Target, a Fido domain-containing protein from Candidatus Gottesmanbacteria (possibly a single domain of it): MKYLTTEDVLLLHHLSVEKSGGSHGLRDPGLLDAAVHRPQATFAGEDLYPTIFDKAGALCHSLIKNHAFVDGNKRTSLLSAMTMLELNGYVFQCEQEQLVAFGLKIDNENVSPEGIATWFKAHSTKR

Starting design, a 72-residue minibinder: SRRAFIEEIDDEEVLRFLQRMKAKGGTAEEVLEKVREEGEKAPDDDPETKFLKNKILRVLSNPELKRRFLSQ

Predicted complex (target, then binder):
């Protein structure tokens, strides 16, 4: 299982903000670190998020809800989760309009990590 | 702070995790004992394990969630 580091997410955020023209800035490095490590959470030797899709859902959910960046939290969250899926041998494909709509849905409708995981699984194929 | 991600873990995620532990061949009693032991073994520099234990114990203090765990 391959995970993103805090540095990986910082790079993805930087690239996202450069492309979109939004404001740079990290509001809370502790909340970022917490979001990045959530997919690795274990208890008594058991993963809280056992599948790569469960892990992607947890990462995406935490990055959106923790709101660690000044700008671009939704875009960075989705990009980070998709990148982690790709590191683990999956190809994510989704129409751009659906991707934007789902990002808004997560925030507006309080979509759970399981709901996000299900959505990522529905749009991913193993390479 | 790493404590923040524990605030994001909801009751259904915890219950699902506990049910997976039971499905691996443990009884509910054995799972509860493992939770207690793991929390007691957690070193002071592993606050994530202590917070996860406390989250699990709060879920099990809810009568409806505890009943759902015990009944499966």
């Amino acid at each position: 299982m391959k995970y993103l580091t805090t540095e990986d997410v910082l790079l993805l955020h930087h690239l996202s903000v450069e492309k979109s023209g939004g404001s740079h800035g990290l509001r809370d490095p502790g909340l970022l670190d917490a979001a990045v490590h959530r997919p690795q959470a274990t208890f008594a030797g058991e993963d809280l998020y056992p599948t790569i899709f469960d892990k992607a859902g947890a990462l995406c959910h935490s990055l959106i809800k923790n709101h660690a960046f000044v700008d671009g939290n939704k875009r960075t969250s989705l990009l980070s989760a998709m990148t982690m899926l790709e590191l683990n041998g999956y190809v994510f494909q989704c129409e751009q309009e659906q991707l934007v709509a789902f990002g808004l849905k997560i925030d507006n409708e309080n979509v759970s990590p399981e709901g996000i995981a299900t959505w990522f699984k529905a749009h991913s194929t193993k390479r | 702070s790493r404590r923040a991600f524990i605030e994001e873990i909801d009751d259904e995620e915890v219950l699902r995790f506990l049910q997976r532990m039971k499905a691996k061949g443990g009884t509910a009693e054995e799972v509860l004992e493992k939770v207690r032991e793991e929390g007691e073994k957690a070193p002071d520099d592993d606050p994530e394990t202590k917070f996860l234990k406390n989250k699990i114990l709060r879920v099990l203090s809810n009568p409806e969630l505890k009943r759902r765990f015990l009944s499966q």

The site on the target comprised a helical stretch from L31 to R38, the loop from A41 to P50, and the helical residues S62, N66, P113 and E114. It offered a mixture of charged, polar and hydrophobic groups.

Every statement about binding here rests on a calculation, and neither structures nor outcomes were measured. Each candidate was made by editing the best design so far, called the template, and was compared with it. The starting design was the first template.

## Candidate 1: E8Q/E13D

These edits removed a charge from binder helix 1 and shortened an acidic side chain in helix 2. Neither glutamate had assignable contacts, because the starting design could not be placed reliably on the target. Predicted binding was greatly improved, and the candidate became the template.

Q8 lay against target A34 and R38, made a backbone hydrogen bond to R38, and hydrogen-bonded to S62 and N66. D13 formed a salt bridge with target R38 and rested against Y49, with a hydrogen bond to it. An amide can both donate and accept hydrogen bonds, which may have suited position 8, while the shorter acid may have fitted better at 13. This comparison could not divide the credit.

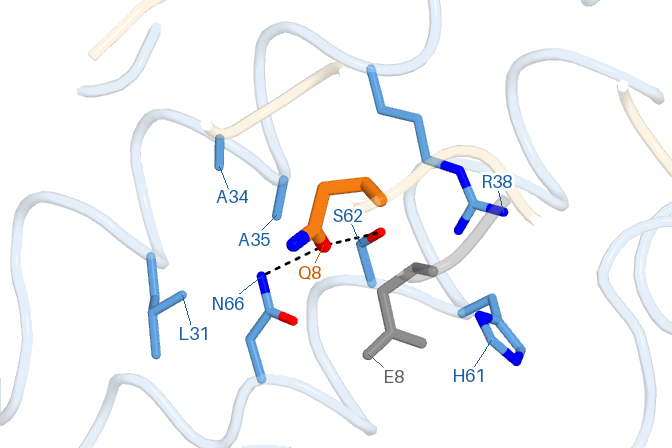
E8Q, with the old side chain in gray, the new one in orange, and target residues including A34, R38, S62 and N66 in blue. These views use one predicted model apiece and draw its polar contacts as dashes; the text goes by what most predictions agree on, which may be fewer bonds.

## Candidate 2: L52R

Arginine replaced L52 of binder helix 4, which had touched target F43 and L48. The calculation strongly disfavored the edit. No reliable binding mode remained, plausibly because a charged group is costly to bury against hydrophobic side chains.

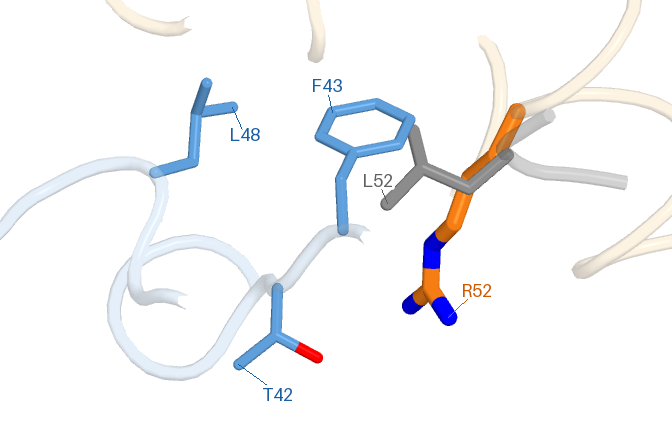
L52R beside target T42, F43 and L48.

## Candidate 3: D13G

This edit deleted the helix 2 side chain that linked the binder to target R38 and Y49. The candidate came out far behind in the prediction and had no settled position on the target. Glycine cannot form the salt bridge and also tends to destabilize helices, so either effect may have contributed.

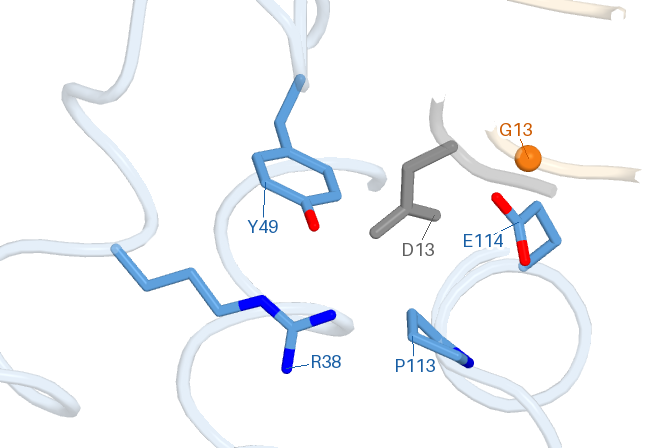
D13G with target R38, Y49, P113 and E114.

## Candidate 4: R20F/E38W

Two charged binder residues became aromatic. R20 in helix 2 had hydrogen-bonded to the backbone of target D47 and L48 and leaned on P50, while E38 in helix 3 had touched target F43 and A44. The pair was predicted to be highly deleterious, and the complex could not be modelled with confidence. Phenylalanine cannot supply arginine's hydrogen bonds, and tryptophan may have crowded the target loop, but their effects were not separated.

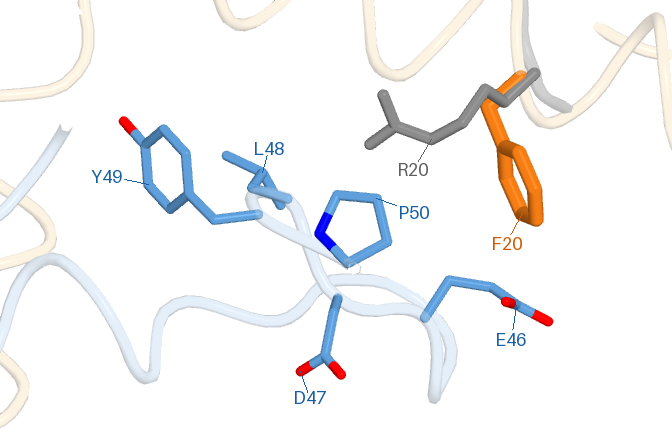
R20F, laid onto the template's pose, near target residues E46 to P50.

## Candidate 5: R3E/F5A

Both edits fell in binder helix 1, where R3 had no persistent partner and F5 contacted target A34, H37, R38 and A41. The candidate came out ahead in the prediction, and both edits were carried forward.

A5 still touched target A34 and H37, and binder S1 gained a backbone hydrogen bond to target D33. A small, helix-favoring residue may have let the binder's N terminus settle closer. The charge reversal at position 3 could also have contributed without direct contact.

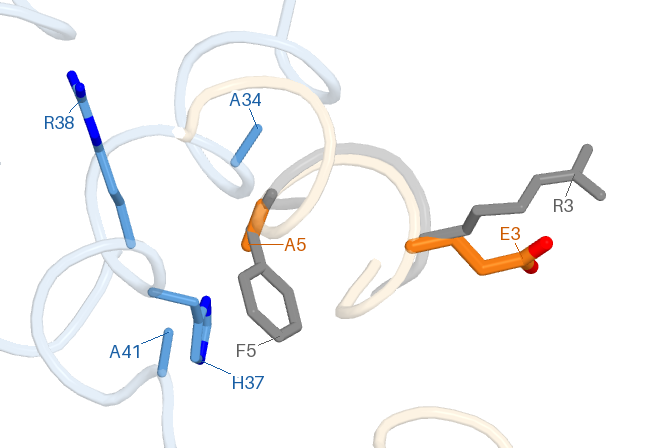
F5A and R3E, shown with target A34, H37, R38 and A41.

## Candidate 6: R2F/D10Y

Aromatic rings replaced binder R2, which only grazed target H37 from helix 1, and the loop residue D10, which formed a salt bridge with target R38. Predicted binding was sharply reduced.

F2 found no steady partner, and Y10 lay against target H61 and P113, hydrogen-bonding to H61. Binder Q8 gained packing against target N66 but lost its A34 contact and S62 hydrogen bond, and binder A5 left target H37. The new contacts apparently did not make up for the lost salt bridge and the disturbance along helix 1.

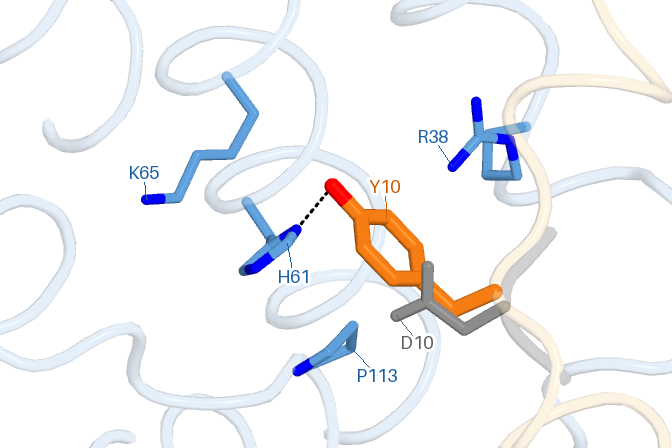
D10Y among target R38, H61, K65 and P113.

## Candidate 7: A5I/V35Y

Larger side chains replaced binder A5, next to target A34 and H37, and binder V35 in helix 3, next to target F43. Together they were expected to hurt binding considerably.

I5 kept alanine's partners, but Y35 touched target A44 instead of F43. Binder M21 gained contact with target E46, whereas binder S1, T49 and L52 lost their links to target D33, F43 and L48, respectively. Such scattered changes suggested that added bulk at one or both positions had shifted the binder.

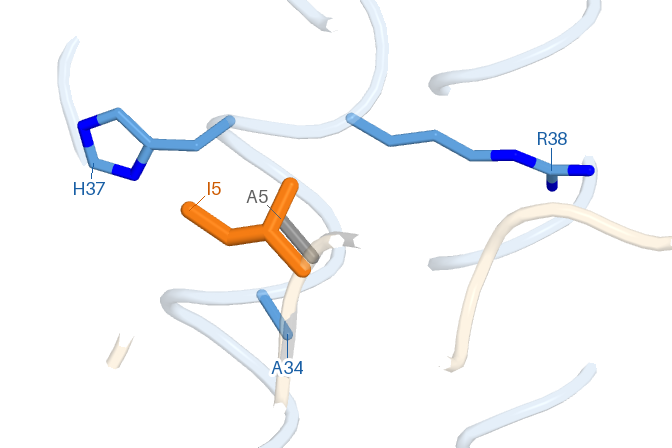
A5I next to target A34, H37 and R38.

## Candidate 8: K53H

Histidine replaced K53, a residue of binder helix 4 that rested against target F43. Predicted binding was essentially unchanged, and the template was kept. H53 touched the same ring, suggesting that either an imidazole or lysine's aliphatic stem could provide this contact.

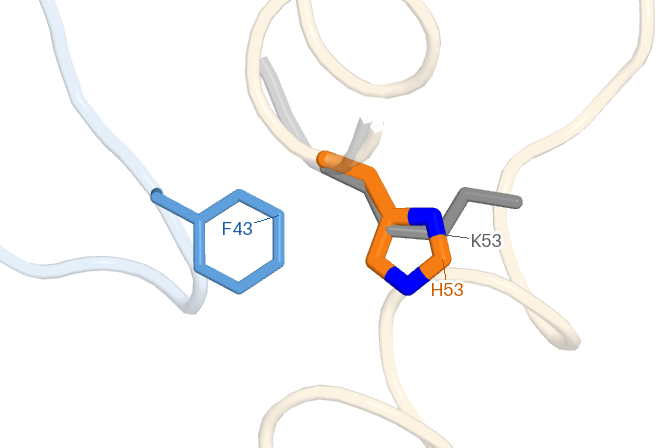
K53H beside target F43.

## Candidate 9: R20L

Binder R20, which bonded to the backbone of target D47 and L48 and touched P50, was changed to leucine. The edit was strongly disfavored by the calculation.

L20 preserved the proline contact but not the hydrogen bonds, and binder D10 lost its salt bridge to target R38. Hydrophobic contact alone seemed insufficient here, probably because the target's loop backbone called for a hydrogen-bond donor.

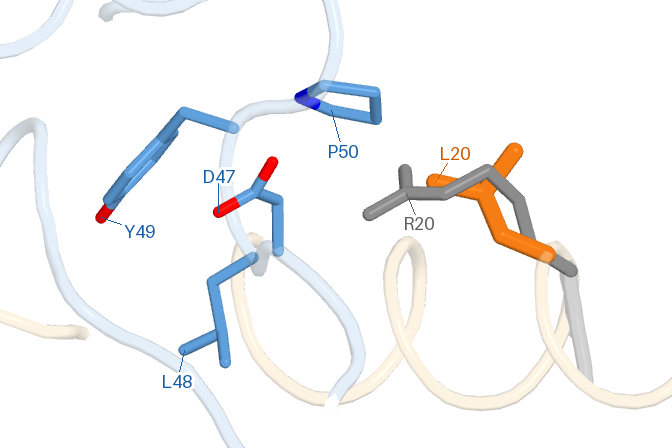
R20L with target D47, L48, Y49 and P50.

## Candidate 10: R16E/V35I

The first edit reversed the charge of R16 in binder helix 2, which lay against target E114 in a salt bridge. The second slightly enlarged binder V35, a neighbor of target F43. The candidate fell far behind the template in the prediction.

I35 still touched F43, but E16 placed a negative charge close to target E114. Repulsion in place of attraction was the likelier cause, although a cost from isoleucine could not be excluded.

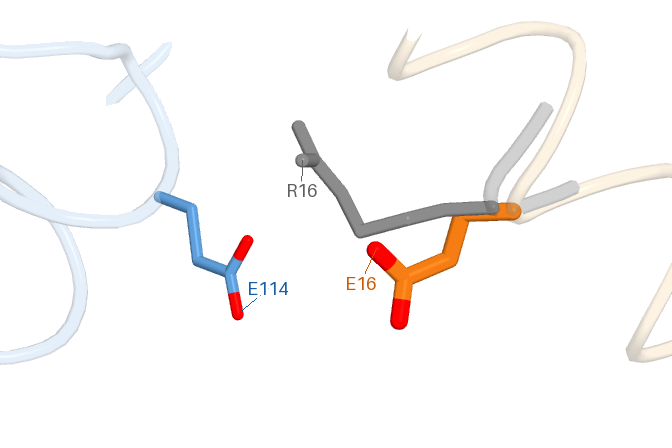
R16E and target E114.

## Candidate 11: I9F/R16I

Phenylalanine replaced the binder loop residue I9, which contacted target L48, and isoleucine replaced R16, the partner of target E114. Predicted binding was greatly reduced, and no dependable pose emerged. Isoleucine could not sustain the salt bridge, and the ring at position 9 may have been too large; either could have been responsible.

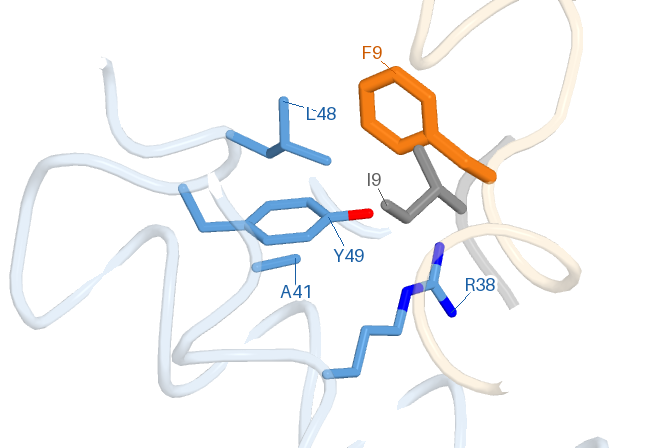
I9F among target R38, A41, L48 and Y49.

## Candidate 12: R20V/T49Y

This candidate altered binder R20, which held the target backbone at D47 and L48, and binder T49 in helix 4, which touched target F43. The combination was predicted to be severely deleterious, leaving the binder without a credible placement. Valine, like phenylalanine and leucine, lacks a side-chain donor, which fitted the earlier pattern at position 20. The bulky tyrosine may have added its own penalty.

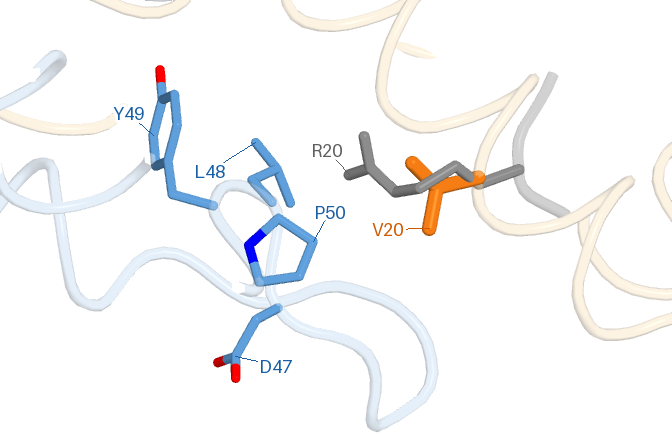
R20V near target residues D47 to P50.

## Candidate 13: D13E

Binder D13, the partner of target R38 and Y49, reverted to the glutamate of the starting design. This single added methylene was expected to hurt binding greatly.

E13 kept the salt bridge to target R38 and the hydrogen bond to Y49, but leaned on P113 instead of Y49. Binder K34 reached target A44, while binder Q8 lost its packing against target A34 and R38 and its backbone hydrogen bond. The longer acid apparently kept its polar partners only by displacing helix 1. The reversion also indicated that E13D had mattered in candidate 1.

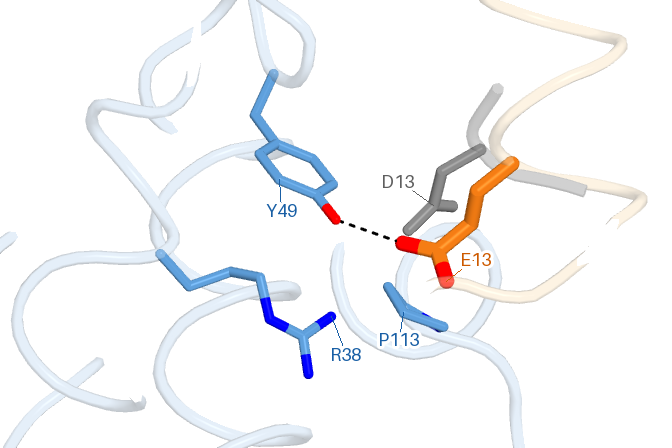
D13E with target R38, Y49 and P113.

## Candidate 14: Q8K/E38W

Lysine replaced binder Q8, which engaged target A34, R38, S62 and N66, and tryptophan replaced binder E38, beside target F43 and A44. The calculation heavily disfavored the pair and found no convincing complex.

Lysine's charged amine cannot accept hydrogen bonds and might have been repelled by target R38. As in candidate 4, however, E38W came with another edit, so its share remained unknown.

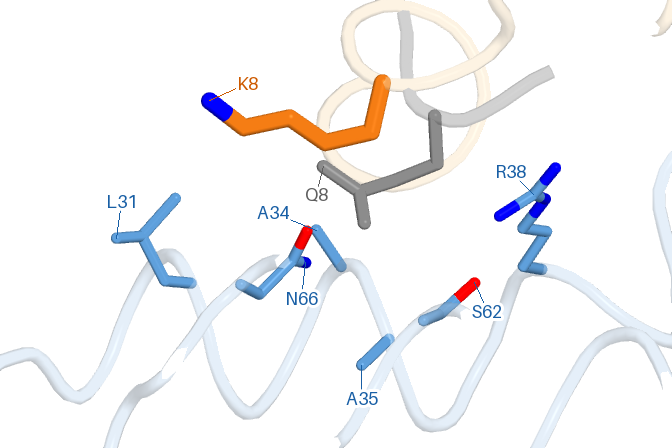
Q8K among target residues including A34, R38, S62 and N66.

## Candidate 15: A5L/V35L

Leucine was placed at binder positions 5 and 35, where alanine had touched target A34 and H37 and valine had touched target F43. The result came out far behind in the prediction.

L5 contacted target H37 and R38, and L35 stayed on F43. Binder S1 lost its hydrogen bond to target D33, binder D10 its salt bridge to target R38, and binder F17 its contact with target D47. As with candidate 7, larger side chains may have prevented close seating.

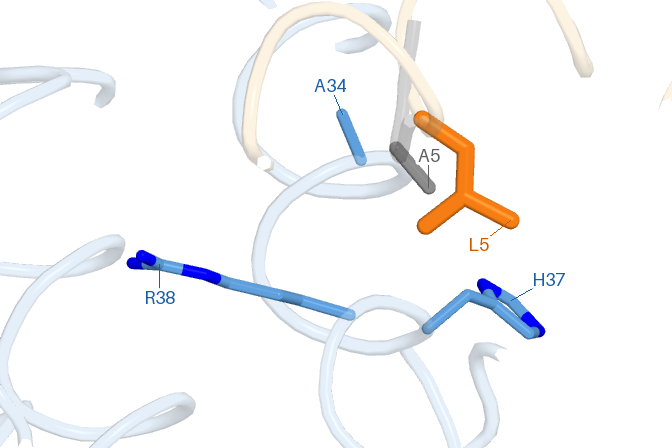
A5L beside target A34, H37 and R38.

## Candidate 16: E48Y

Tyrosine replaced E48 in binder helix 4, a residue with no lasting target contact. The edit was predicted to be strongly beneficial, and this candidate became the template.

Binder Y48 hydrogen-bonded to the backbone of target T42. Elsewhere, binder S1 gained a backbone hydrogen bond to target H37, and binder A4 took over from A5 against target A34. Tyrosine's long, rigid side chain ends in a hydroxyl that can donate a hydrogen bond, so it probably gave helix 4 an anchor that glutamate could not.

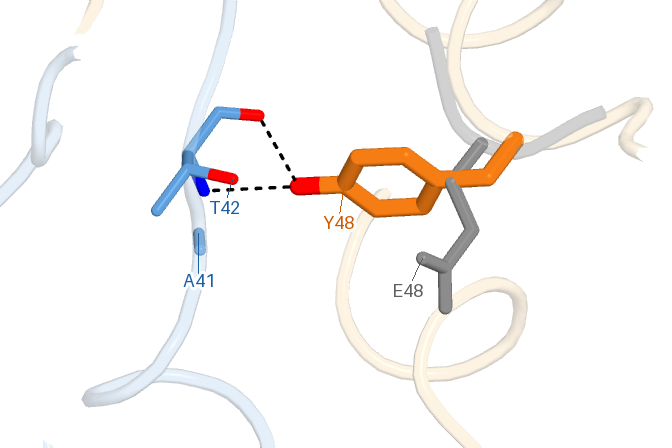
E48Y with target A41 and T42.

## Candidate 17: Q8W/F17I

Tryptophan replaced binder Q8, the hydrogen-bonding partner of target R38, S62 and N66. Isoleucine replaced F17 in binder helix 2, which lay against target F43, E46, D47 and L48. Predicted binding was much reduced, and the binder could no longer be positioned confidently. The indole may have overfilled a polar niche, and isoleucine may have covered the loop poorly, but neither effect was isolated.

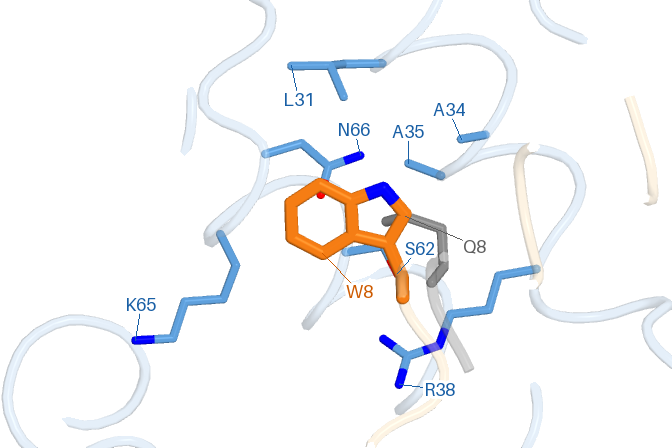
Q8W with target residues including A34, R38, S62, K65 and N66.

## Candidate 18: F17H

Binder F17 alone was edited, putting a smaller, polar ring where phenylalanine had met target F43, E46, D47 and L48. The calculation disfavored this by a wide margin.

H17 hydrogen-bonded to the backbone of target F43 and still touched E46 and L48, but no longer packed against F43 or D47. Binder I9 gained contact with target A41. The new hydrogen bond probably could not repay the lost hydrophobic packing and the cost of desolvating histidine.

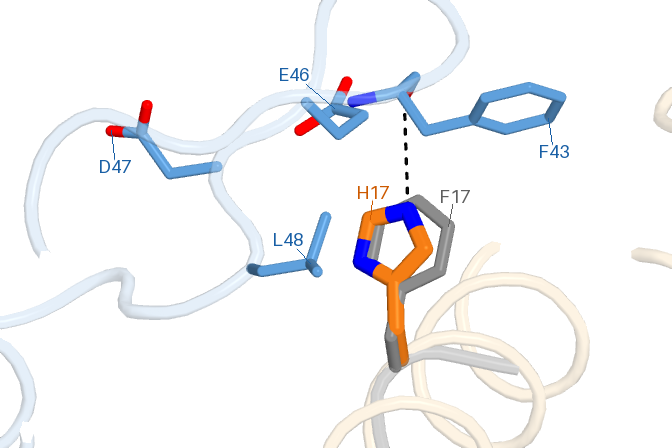
F17H beside target F43, E46, D47 and L48.

## Candidate 19: K53H

Histidine again replaced binder K53 beside target F43, now in the template carrying E48Y. The edit was predicted to be roughly neutral and was not retained. H53 kept the F43 contact while binder T49 lost its own, a change that apparently cost little.

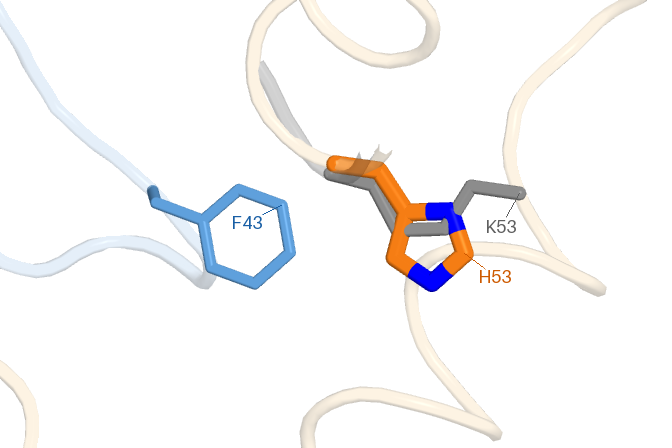
K53H shown with target F43.

## The resulting design

The best design overall was candidate 16, carrying R3E/F5A/E8Q/E13D/E48Y. It came out far ahead of the starting design in the prediction and had a confidently modelled interface.

Final sequence: SREAAIEQIDDEDVLRFLQRMKAKGGTAEEVLEKVREEGEKAPDDDPYTKFLKNKILRVLSNPELKRRFLSQ

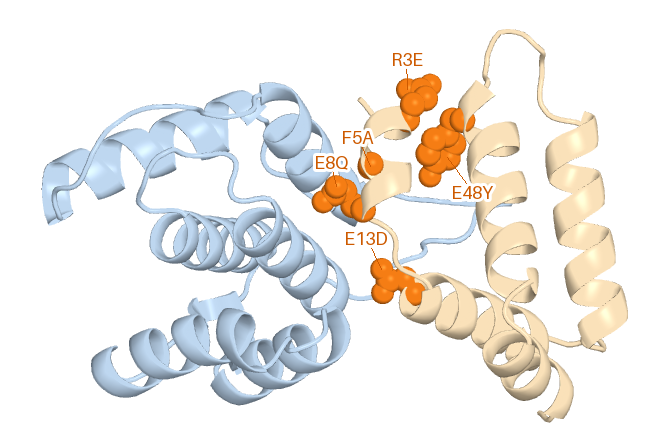
The whole final complex, with the target in pale blue, the binder in pale orange, and side chains that differ from the start as orange spheres.

## What the predictions favored

Around target R38, the predictions favored a closely fitted polar network. Glutamine at binder position 8 reached target S62 and N66, and aspartates at binder positions 10 and 13 paired with the arginine. Length mattered as well as charge at 13, where both glycine and glutamate were disfavored. Arginine was favored at binder position 20, donating hydrogen bonds to the target loop backbone, and at 16, opposite target E114.

Around target F43 and L48, the predictions favored nonpolar contact, most clearly from binder F17 and L52, with binder I9, V35, E38, T49, K53 and I56 completing the surface. Binder position 53 accepted lysine or histidine, and tyrosine at binder position 48 added a hydrogen bond to the backbone of target T42.

The calculations argued against a polar ring at binder position 17, a positive charge at 52 and a hydrophobic residue at 20. Less directly, since the edits came in pairs, they also argued against replacing binder Q8, D10 or R16, and against added bulk at binder positions 5, 9, 35, 38 and 49.